Reading a minibinder's interface with a four helix bundle protein

An arginine stands out at this site, joining a nearby lysine to make a positive patch beside a stretch of mostly nonpolar helix surface. It belongs to our target, a four helix bundle protein from a Flavobacteriales bacterium.

Target sequence, possibly one domain of the protein: MNLDIWNLGMDLAVEVYKVTKEFPKHETSGLQSELRRCCVSIPSKIAEGAQRNNDAEFHLLLGDAAGYAAELITQVVLAKRLGFINSAERDTLVDKAEHIMNSIFKLQGKLKPKGKSGSGLKVAKKNLSNKK

Starting binder, 66 residues: DEESDEERDNRYLEAVFEFFANPGGARLERFYRRESKHLPPKDAEEFRKVYERFKAARRKAEAEAQ

A model of the two together, with the target as the first chain:
């Protein structure tokens, strides 16, 4: 099992639980719950994918983990805009989530033969070429 | 000179929308529907404006790829 991105996911989840501990009580079933569910899903999907012993399935489940990381970033920005966390907490959580997403993309690249990615290959290349 | 706090929020959200727009429009739509449900009206309107911009960009990119 590749433990590096799984450990990054676990570290992020711990930080999310710390940061959301003091959320207003009425958010227990709201944004606090959503942040916590989302952050736990990241390492869970990584572990599930690694256990499938199938590169195509691992690639798919890594995509799900990246999706949860992107959703987490949205919820973190929302939490900051609502005043539940400050800018430093937002930046810390976003930086961790982006690091995980980049690590997932690197691993996904190793799991697929060139030219056999899903329907979004052209769009993905376009986004990558826009980096400087 | 420095990126404002709100500019950073917007940059983070734009990166997220770009991520969901790249695999296809259905993924972007599901993401938007899920996240917009819990927004106050003012934030929901701003979220919708960003969504529509990326939706239009996705349609254009698909048309050019044909």
């Amino acid at each position: 099992m590749n433990l590096d991105i799984w450990n990054l996911g676990m570290d992020l989840a711990v930080e999310v639980y710390k940061v959301t501990k003091e959320f207003p009580k009425h958010e227990t079933s709201g944004l606090q719950s959503e942040l916590r569910r989302c952050c736990v899903s990241i390492p869970s999907k990584i572990a599930e994918g690694a256990q499938r012993n199938n590169d195509a399935e691992f690639h798919l489940l890594l995509g799900d983990a990246a999706g949860y990381a992107a959703e987490l970033i949205t919820q973190v920005v929302l939490a900051k805009r609502l005043g539940f966390i400050n800018s430093a907490e937002r930046d810390t959580l976003v930086d961790k989530a982006e690091h995980i997403m980049n690590s997932i993309f690197k691993l996904q690249g190793k799991l697929k033969p060139k030219g056999k990615s899903g329907s979004g290959l052209k769009v993905a290349k376009k986004n990558l070429s826009n980096k400087k | 000179d420095e990126e404002s706090d709100e500019e950073r929020d917007n940059r983070y959200l734009e990166a997220v929308f770009e991520f969901f727009a790249n695999p296809g429009g259905a993924r972007l739509e599901r993401f938007y529907r899920r996240e917009s449900k819990h927004l106050p009206p003012k934030d929901a309107e701003e979220f919708r404006k960003v969504y529509e911009r990326f939706k239009a960009a996705r349609r254009k990119a698909e048309a050019e790829a044909q």

Every structure here, and every rise or fall in binding, comes from computation and has not been checked by measurement.

That arginine is the target's R90, and the lysine is K80. The binder's first helix runs from this patch along the target's V77, I73 and A70, while its second helix faces E71 and T74. Each trial is compared with the baseline, meaning the best design so far, and every swap is in the binder.

Trial 1. Q: Would ordering V to S at position 16 with E to R at position 35 give us a better binder? A: No, a worse one is predicted. The binder's V16 rests against the target's A70 and I73, and its E35 lies on T74, near the like charge of E71. The variant has no reliable pose. Serine may be too small and polar for that nonpolar spot, but we cannot separate the swaps.

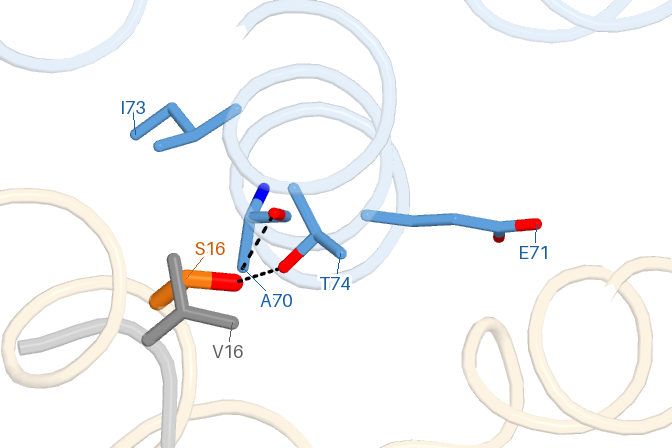
V to S at position 16 near the target's A70, E71, I73 and T74, with the old side chain gray, the new one orange and target residues blue. These views use one predicted model apiece and draw its polar contacts as dashes; only those that persist from model to model count as bonds in the text.

Trial 2. Q: Would D to A at position 5 with E to R at position 35 change how the binder binds? A: Yes, it is predicted to bind far more weakly. The binder's D5 forms salt bridges with the target's K80 and R90 and a hydrogen bond with S87, which alanine's side chain cannot do. Arginine at 35 might in principle pair with the target's E71, but again no dependable complex emerges. Either swap could be responsible.

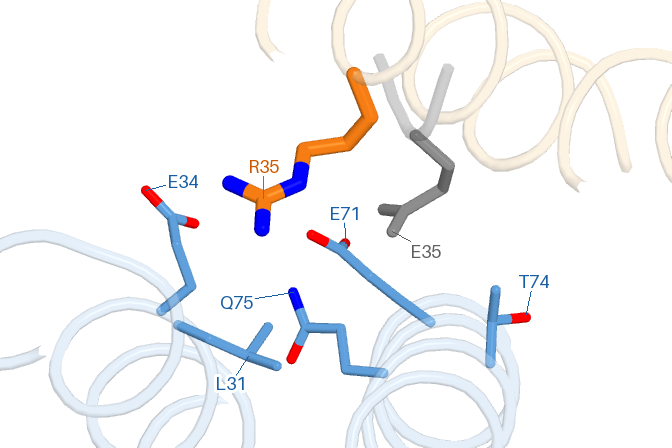
E to R at position 35, with the target's E34, E71, T74 and Q75.

Trial 3. Q: Is D to Y at position 9 favourable or unfavourable for binding? A: Strongly unfavourable, by prediction. The binder's D9 touches the target's V77 and pairs with K80 and R90. With tyrosine there, the binder cannot be placed with confidence. This swap comes alone, so we can infer that the position needs a negative charge, lacks room for a ring, or both.

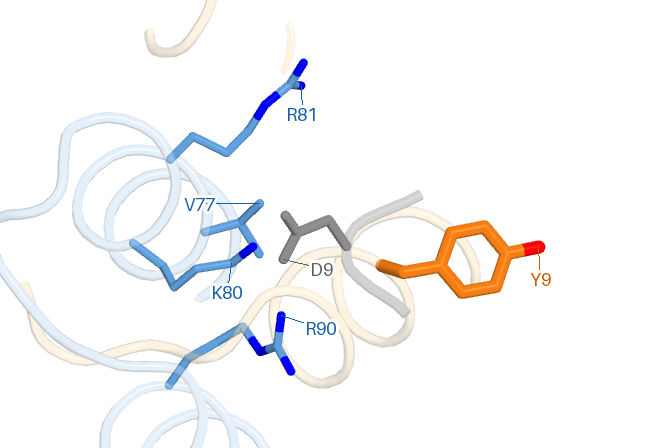
D to Y at position 9, laid onto the earlier design's pose, beside the target's V77, K80, R81 and R90.

Trial 4. Q: How does a variant with R to K at position 34 and L to G at position 39 fare? A: It is predicted to fare worse. The binder's R34 makes a salt bridge to the target's E71, and its loop residue L39 leans on L78. Lysine keeps the charge with less reach, while glycine removes a side chain and loosens the backbone. Either might explain why the variant's placement is uncertain.

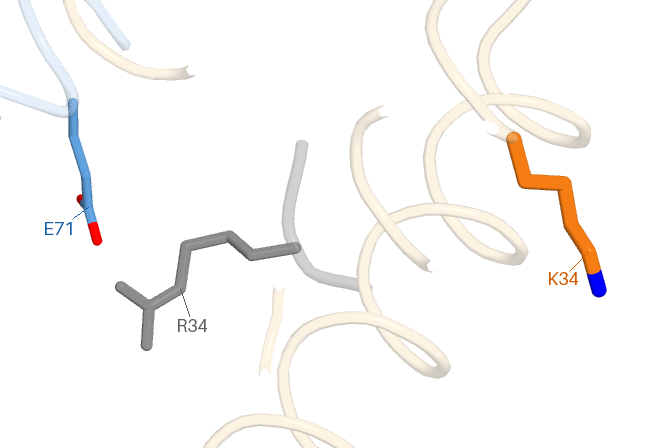
R to K at position 34, laid onto the earlier design's pose, with the target's E71.

Trial 5. Q: Would Y to L at position 12 give us a better binder? A: No, we expect a far worse one. The binder's Y12 lies against the target's V77, R90 and V94 and hydrogen bonds to D91. Leucine is nonpolar but has neither ring nor hydroxyl, and no trustworthy pose results. Greasiness alone seems insufficient here.

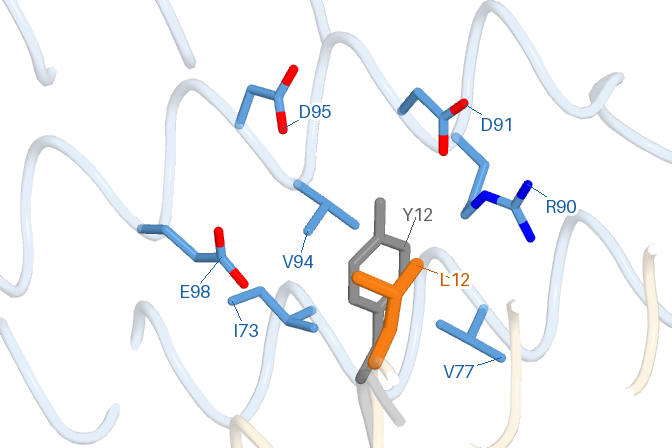
Y to L at position 12, among the target's V77, R90, D91 and V94.

Trial 6. Q: Would D to P at position 5 with Y to F at position 12 alter binding? A: Yes, modelled binding is much weaker, with no convincing pose. Phenylalanine keeps the ring but drops the hydroxyl that reaches the target's D91. Proline gives up the charge facing K80 and R90 and may distort the binder's first helix. With both changed, we cannot conclude that the hydroxyl is essential.

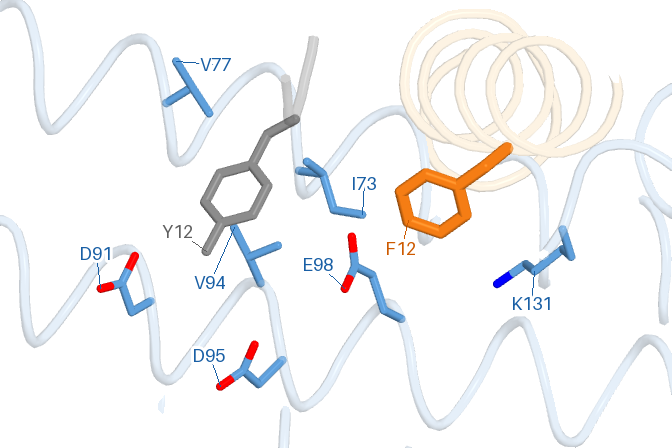
Y to F at position 12, laid onto the earlier design's pose, near the target's V77, D91 and V94.

Trial 7. Q: Are F to Y at position 19 and E to Q at position 35 together favourable or unfavourable? A: Favourable, in the prediction. The binder's Y19 keeps the old ring's contacts with the target's G67, A70, M101 and F105, though not A66. Its Q35 leaves T74 and only grazes Q75, but no longer sets a negative charge beside E71. The binder also shifts, bringing its D9 against the target's K80 and its D43 against L82, albeit near the like charge of E27. Relief of repulsion at 35 is a plausible reason, though neither swap is isolated. Both enter the baseline.

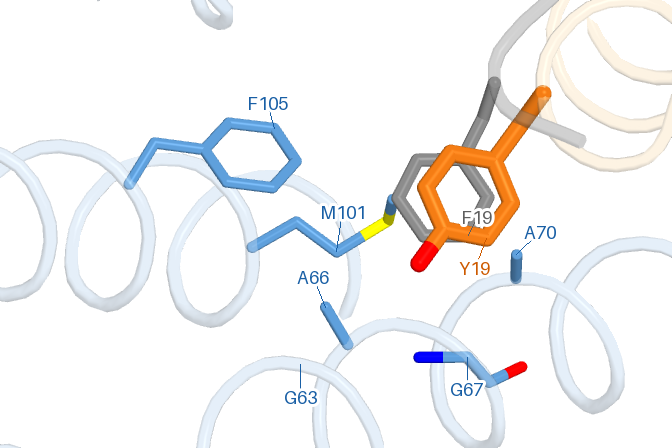
F to Y at position 19, with the target's G67, A70, M101 and F105.

Trial 8. Q: How does F to H at position 31 fare against the baseline? A: Far better, as computed. Like phenylalanine, the binder's H31 sits against the target's E71 and T74, but it adds a hydrogen bond to T74. A polar ring probably suits these polar neighbours. The pose moves again: the binder's Y19 meets the target's A66, Q35 meets T74 and L39 meets L78. The binder's D43 escapes the target's E27, while its E46 leaves L78 and L82. The gain may therefore reflect the whole reseating. H31 is carried forward.

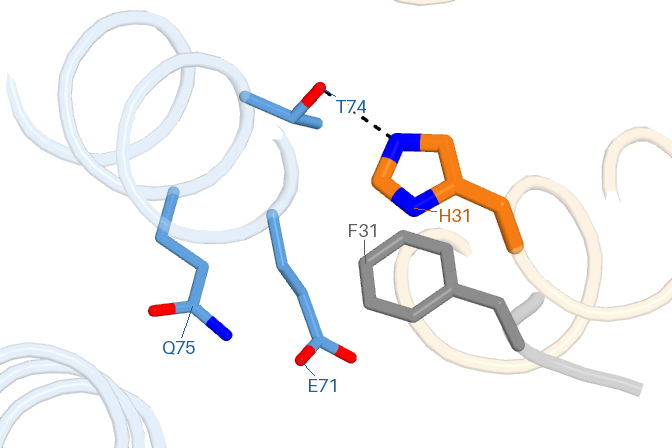
F to H at position 31, beside the target's E71, T74 and Q75.

Trial 9. Q: Would ordering L to I at position 13 improve on our binder? A: No, the prediction is a far worse binder. The binder's L13 touches the target's T74 and V77, whereas isoleucine reaches only V77. Elsewhere, the binder's D43 loses the target's L82 and F47 loses L78, although F20 gains G67 and H31 gains a hydrogen bond to E71. Isoleucine branches closer to the backbone, so shape probably matters here even at equal size.

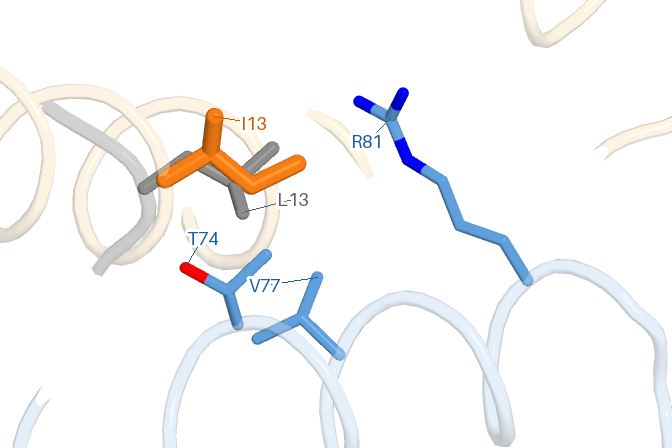
L to I at position 13, with the target's T74, V77 and R81.

Trial 10. Q: Would R to Y at position 8 with D to E at position 9 make any difference to binding? A: Yes, it is predicted to be stronger. The binder's Y8 stays against the target's R90, shedding the arginine's like-charge encounter there along with its salt bridge to D91. By now the binder's D9 pairs with the target's K80, R81 and R90, and the longer E9 keeps all those bridges. The binder's R11 gains contact with the target's A124 and K126, including a hydrogen bond to the A124 backbone, while Y12 leaves V77 and R90 and D5 loses a backbone hydrogen bond with R90. Less positive charge beside R90 may help, but the result belongs to the pair. Both swaps join the baseline.

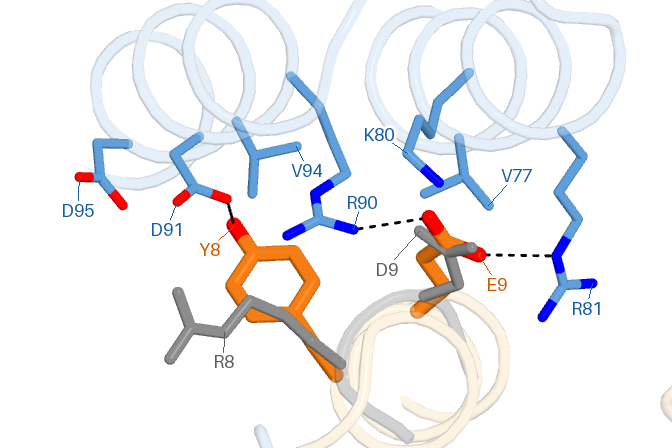
R to Y at position 8 and D to E at position 9, with the target's K80, R81, R90 and D91.

Trial 11. Q: Are Y to D at position 19 and R to W at position 34 favourable or unfavourable? A: Very unfavourable, the model suggests. The binder's Y19 covers the target's A66, G67, A70, M101 and F105 and now hydrogen bonds to the G67 backbone. Aspartate would put a charge on that nonpolar surface. Tryptophan forfeits the salt bridges from the binder's R34 to the target's E34 and E71, though it also ends a like-charge approach to R37. No firm pose remains, and either swap could be the cause.

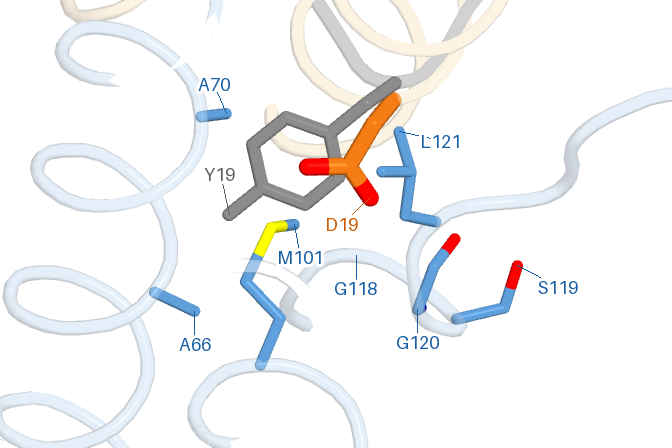
Y to D at position 19, near the target's A66, A70, M101 and L121.

Trial 12. Q: How does the variant with Y to R at position 8 and F to Y at position 20 fare? A: Far worse in the calculation, which leaves its placement in doubt. Arginine restores a positive charge beside the target's R90, and tyrosine adds a hydroxyl where the binder's F20 fits against G67 and A70. Earlier baselines hold a pose with R8, so some suspicion falls on crowding at 20, but this remains untested.

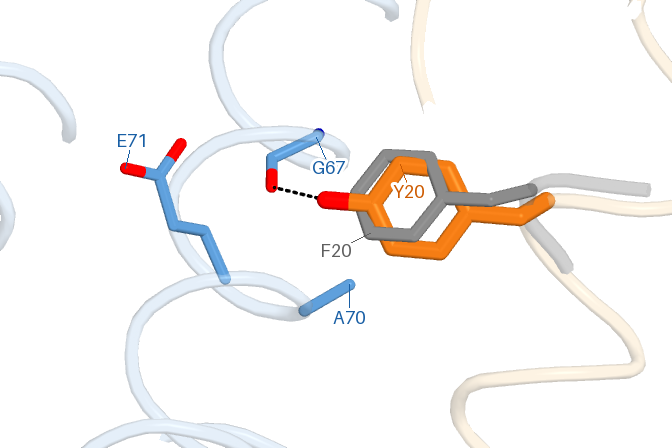
F to Y at position 20, with the target's G67, A70 and E71.

Trial 13. Q: Would Q to Y at position 35 buy us a better binder? A: No, a much worse one is expected. The binder's Q35 now hydrogen bonds to the target's E71 and Q75 and touches T74. Tyrosine keeps all of this and makes broader contact with E71 and Q75. The binder's D43 trades the target's L82 for a salt bridge with R81, while F20 loses G67 and F47 loses L78. The local contacts do not explain the drop; perhaps the bulky ring unsettles the fit elsewhere.

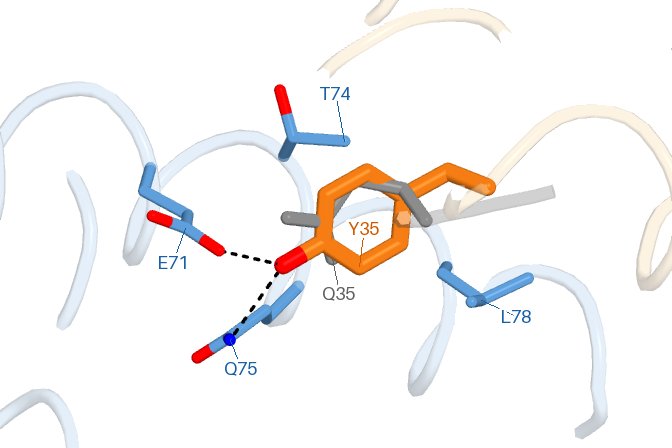
Q to Y at position 35, among the target's E71, T74, Q75 and L78.

Trial 14. Q: Would D to E at position 5 with V to A at position 16 change binding? A: Yes, predicted binding is far weaker, and no pose is credible. Glutamate keeps the charge facing the target's K80 and R90 but holds it farther out. Alanine offers less surface to A70 and I73. As with serine, shrinking the binder's V16 accompanies a loss, though again a second swap clouds the reading.

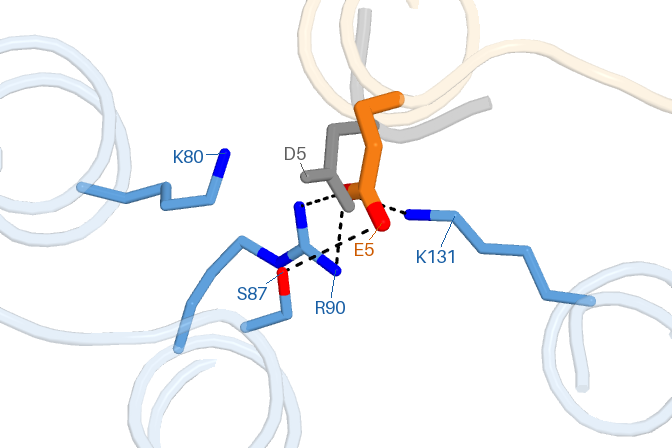
D to E at position 5, beside the target's K80, S87 and R90.

Trial 15. Q: Are D to K at position 5 and R to S at position 11 favourable or unfavourable? A: Heavily unfavourable, as modelled. Lysine reverses the charge facing the target's K80 and R90. Serine is probably too short to replace the binder's R11, which lies along the target's V123, A124 and K126 and bonds to the A124 backbone. The variant has no well-defined position on the target, and both swaps are plausible reasons.

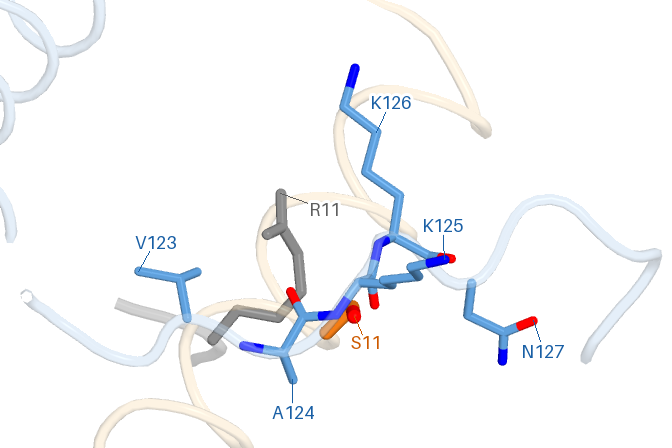
R to S at position 11, laid onto the earlier design's pose, along the target's V123, A124 and K126.

Trial 16. Q: How does N to E at position 10 fare against the baseline? A: It is predicted to fare far worse. The binder's N10 hydrogen bonds to the target's R81, so glutamate might seem to offer a salt bridge. Yet no reliable complex results, and the old contact does not tell us why. Extra length, or another acid beside the binder's E9, may be the trouble.

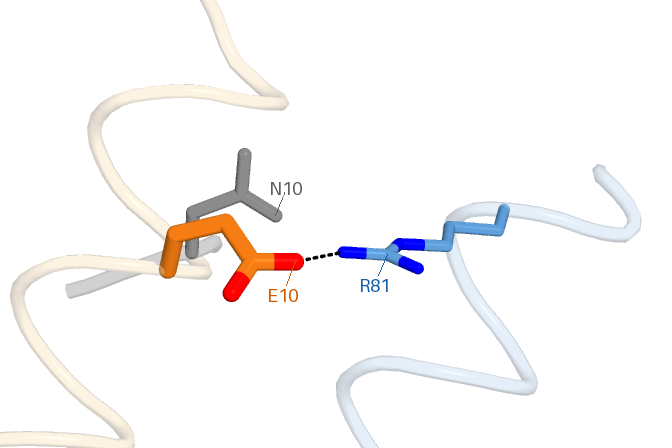
N to E at position 10, with the target's R81.

The best design overall is the baseline from trial 10, predicted to bind far better than the start and modelled with a confident interface. It carries R to Y at position 8, D to E at 9, F to Y at 19, F to H at 31 and E to Q at 35.

Final binder: DEESDEEYENRYLEAVFEYFANPGGARLERHYRRQSKHLPPKDAEEFRKVYERFKAARRKAEAEAQ

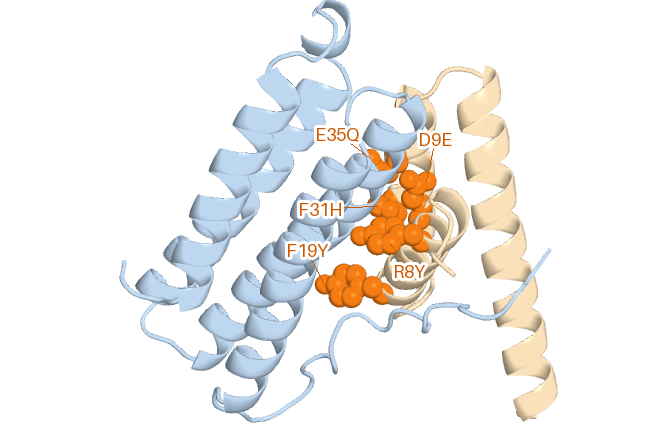
The whole final complex, with the target pale blue, the binder pale orange and the side chains that differ from the start as orange spheres.

What does this target want from a binder? At its positive patch of K80, R81 and R90, the predictions favour acids at binder positions 5 and 9, with neutral tyrosine at 8 and asparagine at 10. Along the binder's first helix they favour leucine at 13, valine at 16 and aromatic rings at 12, 19 and 20. The binder's Y12 ends up hydrogen bonded to the target's E98, and its R11 lies along the loop around A124. Facing the target's E71, T74 and Q75, they favour histidine at 31, glutamine at 35 and arginine at 34, with the binder's L39 and F47 covering the target's L78.

The clearest things to avoid, each predicted to weaken binding on its own, are tyrosine at 9 or 35, glutamate at 10, leucine at 12 and isoleucine at 13. The case for keeping the binder's D5, R11, V16, F20, R34 and L39 is less certain, because they change only alongside other swaps.